# Side-chain replacements in a minibinder against a DUF952 protein

The target is a DUF952 domain-containing protein from Actinomycetes, possibly a single domain of it.

Target sequence: MTEILHVAFRSQWFGSDGADAVAAAPYPVSGRGLTVADEGYVHCATRAQLAGVLERHYADVDPAELTVLVLDTALIEADGVEVRFEDTHGAGEDFPHVYAELRPSWVTRTEPVPAT

Starting binder sequence: MKVEEYFSKFKFIEKDGKSKNYYASTPLPGTNVKLILLLEINKKKIEFRMVVEYNGKRFVAKYIADAKKVSAKEAFKKFFKEAMKEALEWLKKQ

Computed backbone of the complex, before any changes:
Amino acid sequence: MTEILHVAFRSQWFGSDGADAVAAAPYPVSGRGLTVADEGYVHCATRAQLAGVLERHYADVDPAELTVLVLDTALIEADGVEVRFEDTHGAGEDFPHVYAELRPSWVTRTEPVPAT
Amino acid sequence: MKVEEYFSKFKFIEKDGKSKNYYASTPLPGTNVKLILLLEINKKKIEFRMVVEYNGKRFVAKYIADAKKVSAKEAFKKFFKEAMKEALEWLKKQ
């Protein structure tokens, strides 16, 4: 599996300026309202899991405020960072987790969340 | 469907830091309108959100109670009734 997804607030990934935030800004986020420092990993999803993640965690958020980061697991693992598919919260389903703060070099593209 | 039946539909999603998060999704009775309920509980707060989706538009309501003063079930009963009244009024205008 080479592609996993992370749902991000656009303001956190791109920053308020966008251009400067992507180039140098740290992204310490694990998930909505969570840091990697506290969680130990970044919450990600497969393509098939994305709709469920949006509904369970972002249903109240305007899709225009969000972006989907498309990550390449080969790039992540080449940097010595572990990706685990695991069910850490007893949800009955394995989700991909990245065991470090996300780096822009791992993102192959971003995708909008459809408004409708 | 009675308020208590909606409360029983919550499923545990995960624990985020100090919060436990619960989710329920069900159609409004007699319709194809989707109702999404989110509940976040920690030592300090009980936070409830209702989302209703209709024709590409969304109604969102958010309520917060002090977890030290009320149980999650008591807070939900009050919040759900108020949120549903608002959601139904919003739906009539769509």

All structures and outcomes here are computed rather than measured, and each effect comes from comparing the predicted interfaces of two designs.

## I13Q and K15Y

On the binder's first strand, I13 rests against target R56 and K15 grazes target H89. What happens when they become Q and Y?

The modelled interaction gets much weaker, and the binder cannot be placed reliably. Polar Q may pack poorly against R56, though the bulky Y could also be responsible. The starting sequence remains the working design.

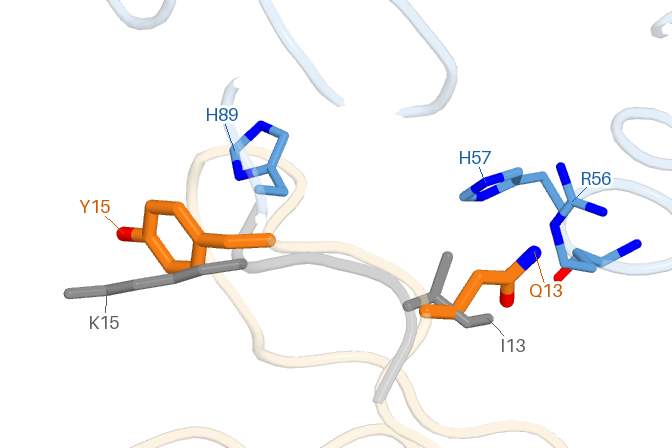
I13Q and K15Y laid onto the earlier pose, with old side chains in gray, new ones in orange and target R56, H57 and H89 in blue. Here and below, any dashes link polar atoms that lie close in one sampled model; the text counts only contacts that most of the models share.

## E53K

Binder E53, on the fourth strand, has no lasting contact with the target. Does reversing its charge matter?

It does: the modelled interaction becomes much stronger. K53 only brushes target T116, while binder K15 gains a backbone hydrogen bond to target H89. These contacts hardly explain so large an effect, but a positive charge may suit the acidic surface around target D60. E53K enters the working design.

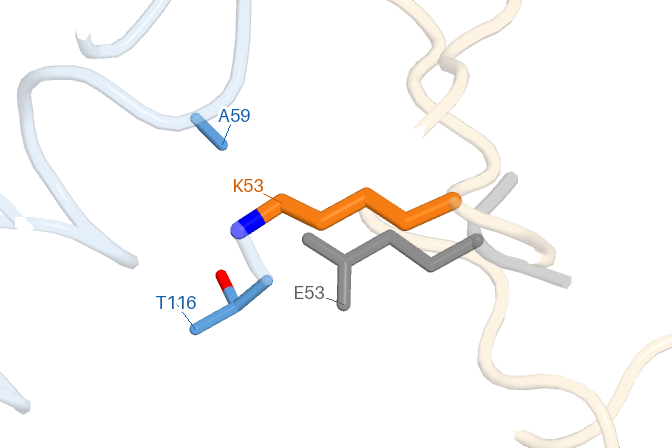
E53K with target A59 and T116.

## R49D and V51M

Also on the fourth strand, binder R49 forms a salt bridge with target D60 despite lying near target R32, and binder V51 sits against target A59 and D60. How does a design with D49 and M51 fare?

Its modelled interaction is far weaker, with no dependable pose. D49 would probably repel target D60, and the longer M51 may add crowding. Neither replacement is kept.

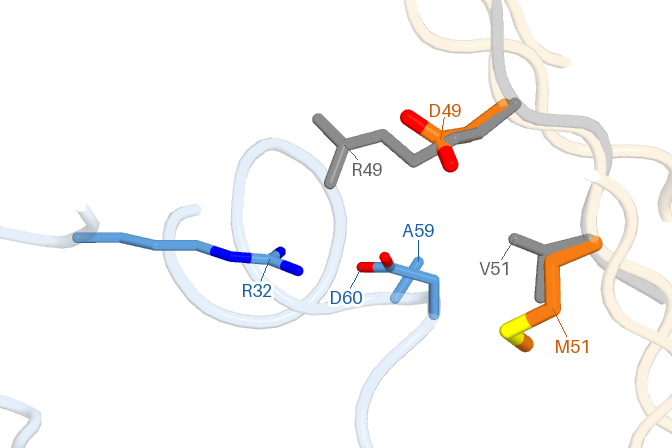
R49D and V51M laid onto the earlier pose, with target R32, A59 and D60.

## E14G and V51A

Binder E14, on the first strand, touches and hydrogen-bonds to target H57, while binder V51 meets target A59 and D60. What comes of trimming them to G and A?

The modelled interaction stays about the same. G14 skims target H89 and A91, A51 reaches only target A59, and binder R58 loses its hydrogen bond to the backbone of target V61. Either both side chains are dispensable or the effects cancel. The working design is unchanged.

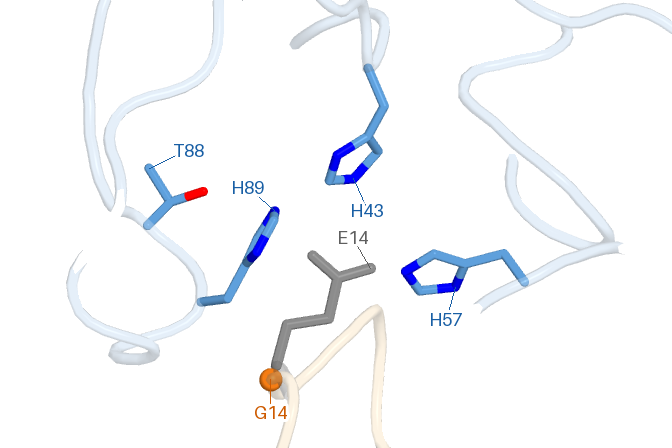
E14G with target H43, H57, T88 and H89.

## L38E

In the working design, L38 on the third strand leans on target R56. What does an acidic E do here?

It makes the modelled interaction much weaker and leaves the binder's placement uncertain. Although E could in principle pair with R56, target E55 and D60 are also nearby, so repulsion and lost nonpolar packing are plausible causes. The replacement is dropped.

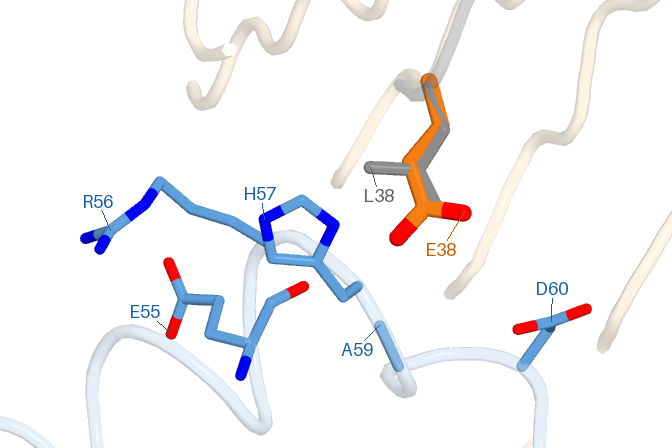
L38E laid onto the earlier pose, with target E55, R56, H57, A59 and D60.

## D16Y and L38M

Binder D16, on the first strand, touches target L34, and binder L38 touches target R56. What follows when they become aromatic Y and flexible M?

A stronger modelled interaction results. Y16 spreads over target G31, R32, L34, H43 and H57 and hydrogen-bonds to the R32 backbone, while M38 lies against target H57 and D60. Target H89 gains a hydrogen bond with binder E14 and loses the one with binder K15. Broader packing probably helps, though neither replacement can be credited alone. Both are carried forward.

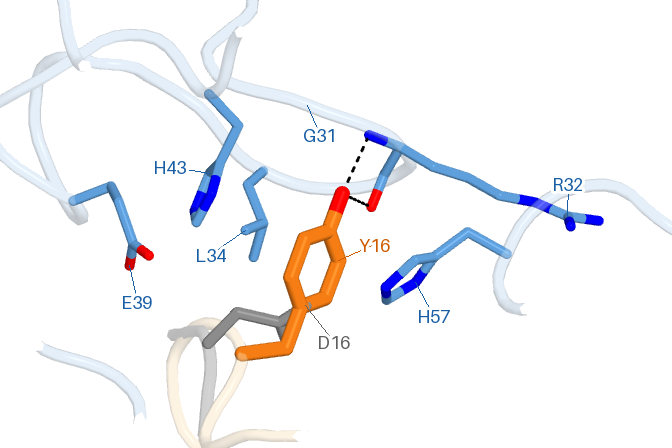
D16Y with target G31, R32, L34, E39, H43 and H57.

## E14G and L37F

Binder E14 now touches and hydrogen-bonds to target H57 and H89, whereas binder L37, on the third strand, makes no consistent target contact. What is the effect of G14 together with F37?

The modelled interaction strengthens, and both replacements join the working design. G14 only skims target H89 and A91, and F37 stays out of the interface. Binder F12 gains contact with target A91, binder Y16 trades target R32 for H89, and binder R58 loses its bond to the target V61 backbone. The first strand may settle differently, but E14G brings no gain when paired with V51A, so the cause is unresolved.

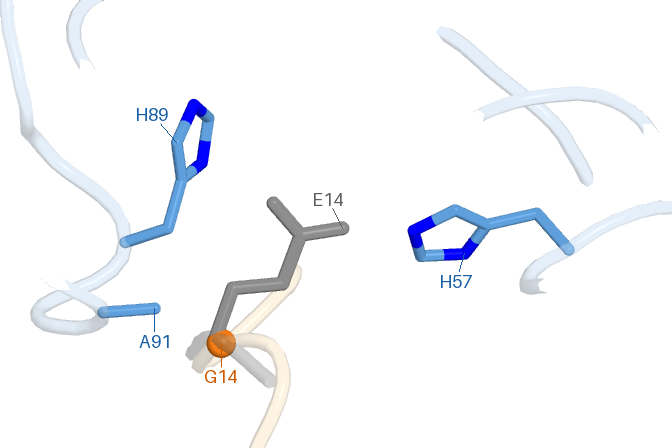
E14G with target H57, H89 and A91.

## K15N and G17K

Binder K15 pairs backbone to backbone with target H89, and G17, in the binder loop that follows, has a backbone hydrogen bond to target E39. How does the interface respond to N15 and K17?

The modelled interaction weakens sharply. N15 still makes a backbone hydrogen bond to H89, but K17 rests on target L34 in place of bonding to E39, and binder F12 loses target A91. The loop may need the backbone freedom of G, although N15 could contribute. Both are discarded.

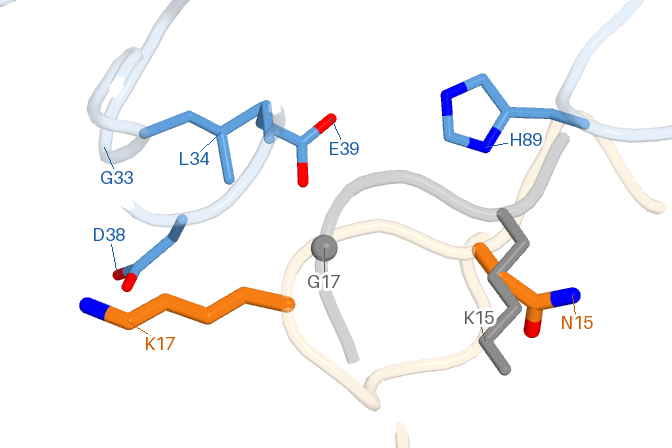
K15N and G17K with target G33, L34, D38, E39 and H89.

## S8K and F12L

S8, in the binder's first helix, has no regular target partner, while F12, on its first strand, covers target G90 and A91. What if they become K and L?

This design has a weaker modelled interaction and is set aside. K8 finds no partner, and L12 scarcely reaches A91. Binder Y16 gains a hydrogen bond to target H57, while the bond between binder K15 and target H89 no longer joins both backbones. A flat ring probably covers this target loop better, though the added charge is not tested separately.

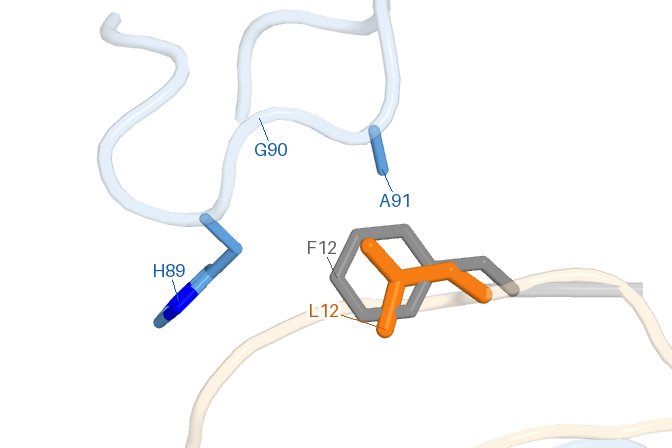
F12L with target H89, G90 and A91.

## T31S and M38F

Binder T31 lies in a loop without stable target contact, and binder M38 fits against target H57 and D60. Where do S31 and F38 take the design?

They lead to a much weaker modelled interaction. S31 remains out of contact, and F38 meets target R56 and A59 instead of H57 and D60. A rigid ring likely cannot follow the path of the flexible M. The working design keeps T31 and M38.

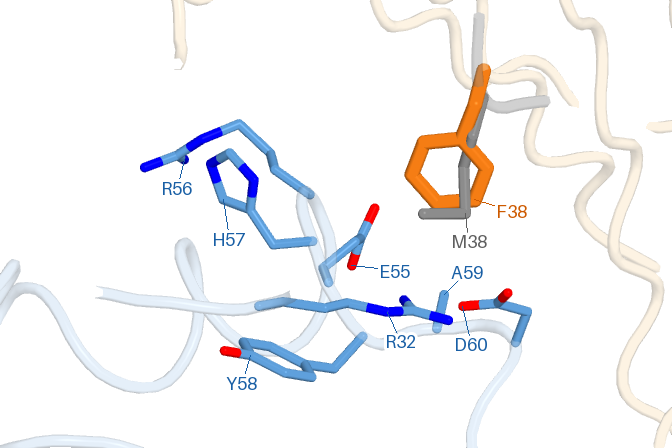
M38F with target R32 and the stretch from E55 to D60.

## Y16E

The ring of binder Y16 lies among target H43, H57 and H89. How does E compare?

With E, the modelled interaction is weaker. The new side chain touches target L34, H43 and H89 but misses H57. This lone replacement suggests that the histidines favor a broad aromatic surface over a negative charge, and Y16 stays.

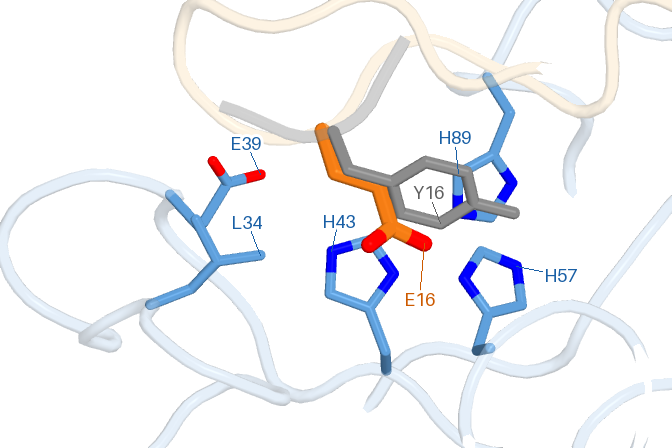
Y16E with target L34, E39, H43, H57 and H89.

## G14A and R49A

Binder G14 lightly contacts target H89 and A91, and binder R49 bridges to target D60 near target R32. What does A at both positions do?

It greatly weakens the modelled interaction. A14 settles against H89, but A49 hardly reaches D60. Binder F12 loses target A91, binder K15 loses its backbone pairing with target H89, and binder K62 comes near the like-charged R32. New contacts from binder Y16 to target H57 and binder M38 to target A59 do not compensate. The missing salt bridge is a likely cause, perhaps alongside a displaced first strand. Neither replacement is retained.

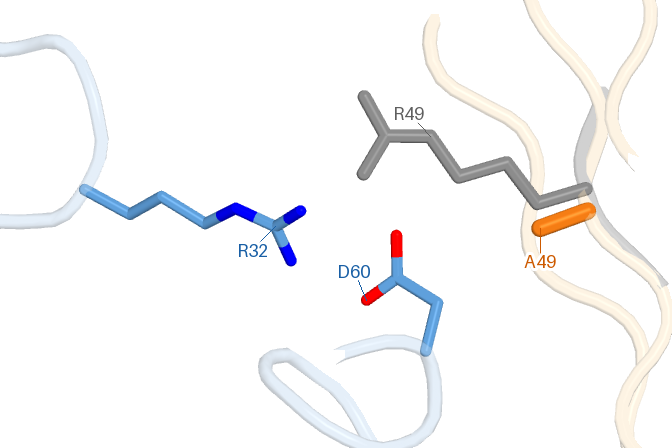
R49A with target R32 and D60.

## V3L and M38Y

V3, in the binder's first helix, is outside the interface, while binder M38 contacts target H57 and D60. What results from L3 and Y38?

The modelled interaction gets weaker, so the working design stands. L3 makes no lasting contact. Y38 hydrogen-bonds to the backbone of target E55, Y58 and A59 and presses on target R56 and H57, but loses D60. The added bonds may not repay the cost of accommodating a ring.

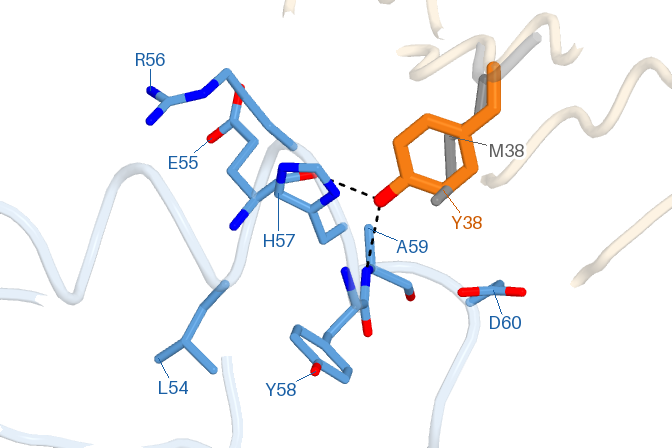
M38Y with target residues L54 through D60.

## Y23D and I36K

Binder Y23, on the second strand, lies across target E55 and R56 and hydrogen-bonds to E55. Binder I36, on the third, touches target E55 and A59. How do charged D23 and K36 perform?

Together they weaken the modelled interaction. K36 keeps both neighbors and adds a salt bridge to E55 and a hydrogen bond to its backbone, but D23 only grazes R56. Binder Y16 gains a bond to target H57, and binder F12 loses target A91. Swapping a ring for an acid near E55 probably outweighs the gains. The pair is not adopted.

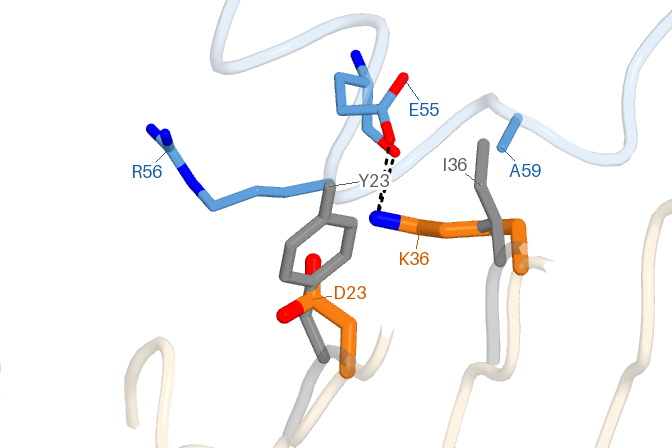
Y23D and I36K with target E55, R56 and A59.

## G56S

Binder G56 occupies a loop with no persistent target contact. Does S make a difference?

The modelled interaction is essentially unchanged. S56 also lacks a partner, which suggests that a small side chain is tolerated here without adding anything. The working design retains G56.

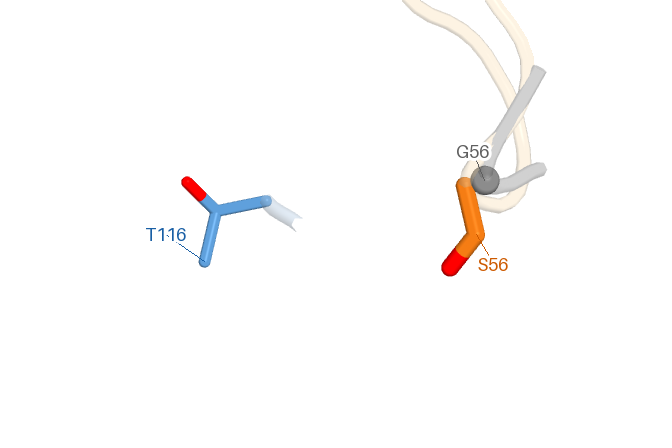
G56S with target T116.

## Y23F and M38Y

Binder Y23 hydrogen-bonds to target E55 and rests on E55 and R56, while binder M38 meets target H57 and D60. What happens with F23 and Y38?

The modelled interaction comes out weaker. F23 keeps the packing without the hydrogen bond, and Y38 again touches target R56 and H57 and bonds to the backbone of E55, Y58 and A59. Binder K53 and R58 gain contact with target A59 and D60, respectively, and binder I36 loses target E55. Both Y38 designs fall behind, pointing to that ring, though the lost hydroxyl at 23 may matter too. Neither replacement is carried forward.

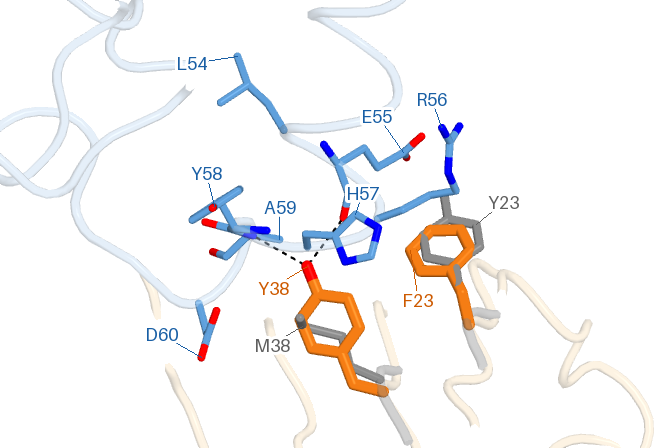
Y23F and M38Y with target residues L54 through D60.

## G17W and Y23R

Binder G17 makes a backbone hydrogen bond to target E39, and binder Y23 engages target E55 and R56. How does a design with W17 and R23 compare?

The modelled interaction is much weaker, and no trustworthy pose emerges. W may be too bulky for the loop, and R23 may be repelled by target R56, but the effects cannot be separated. The working design stays as it is.

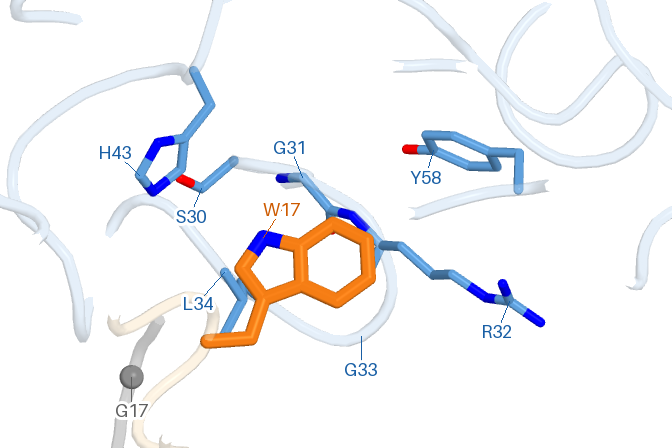
G17W laid onto the earlier pose, with target S30 through L34, H43 and Y58.

## R49Q

Binder R49 pairs with negative target D60 while sitting close to positive target R32. What does a neutral Q do on its own?

It leaves the modelled interaction far weaker, with no reliable placement of the binder. The salt bridge apparently matters more than any repulsion from R32, a reading that also fits the designs carrying R49D and R49A. R49 is kept.

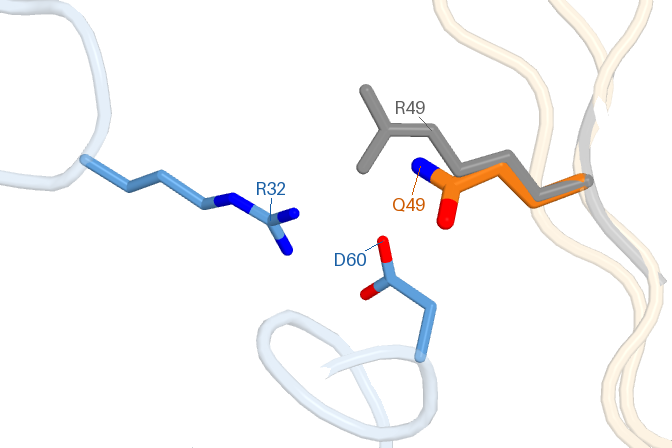
R49Q laid onto the earlier pose, with target R32 and D60.

## E14G, D16Y, L37F, L38M and E53K together

The best design overall carries these five replacements, and its modelled interaction is much stronger than that of the start, with a confidently predicted interface.

Final binder sequence: MKVEEYFSKFKFIGKYGKSKNYYASTPLPGTNVKLIFMLEINKKKIEFRMVVKYNGKRFVAKYIADAKKVSAKEAFKKFFKEAMKEALEWLKKQ

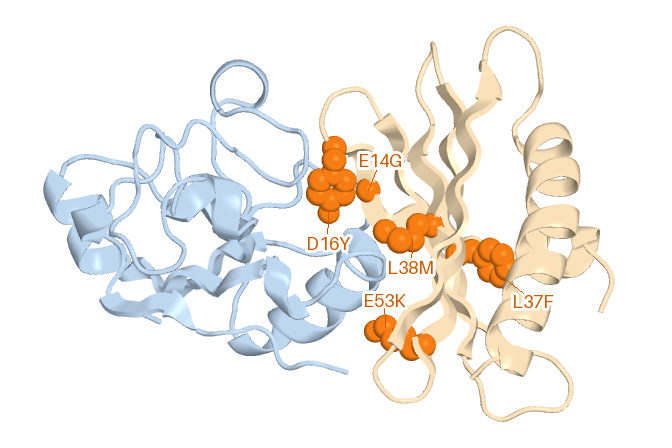
The whole final complex, with the target in pale blue, the binder in pale orange and side chains that differ from the start as orange spheres.

## What this target wants from a binder

Along target E55 to V61, the predictions favor positive charges combined with close packing. Binder R49 pairs with target D60, and every design lacking it has a much weaker modelled interaction. At binder position 53, K is strongly preferred to E despite little direct contact. Binder Y23 and K34 supply a hydrogen bond and a salt bridge to target E55, and binder R58 bonds to the target A59 backbone. Binder I13, I36, M38, V51 and V60 provide nonpolar packing, with position 38 apparently suited to a flexible, uncharged side chain.

Around the target's histidines and its H89 to A91 loop, the predictions favor aromatic rings at binder positions 12 and 16, supported by backbone hydrogen bonds at binder K15 and G17. Binder position 14 appears to need no side chain.

The predictions argue against acids at binder positions 16, 38 and 53 and against losing R49. Less certainly, since the evidence comes from paired replacements, they also disfavor a ring at binder position 38, a charge at 23, a polar residue at 13 and a large one at 17. Extra hydrogen bonds alone do not ensure stronger predicted binding.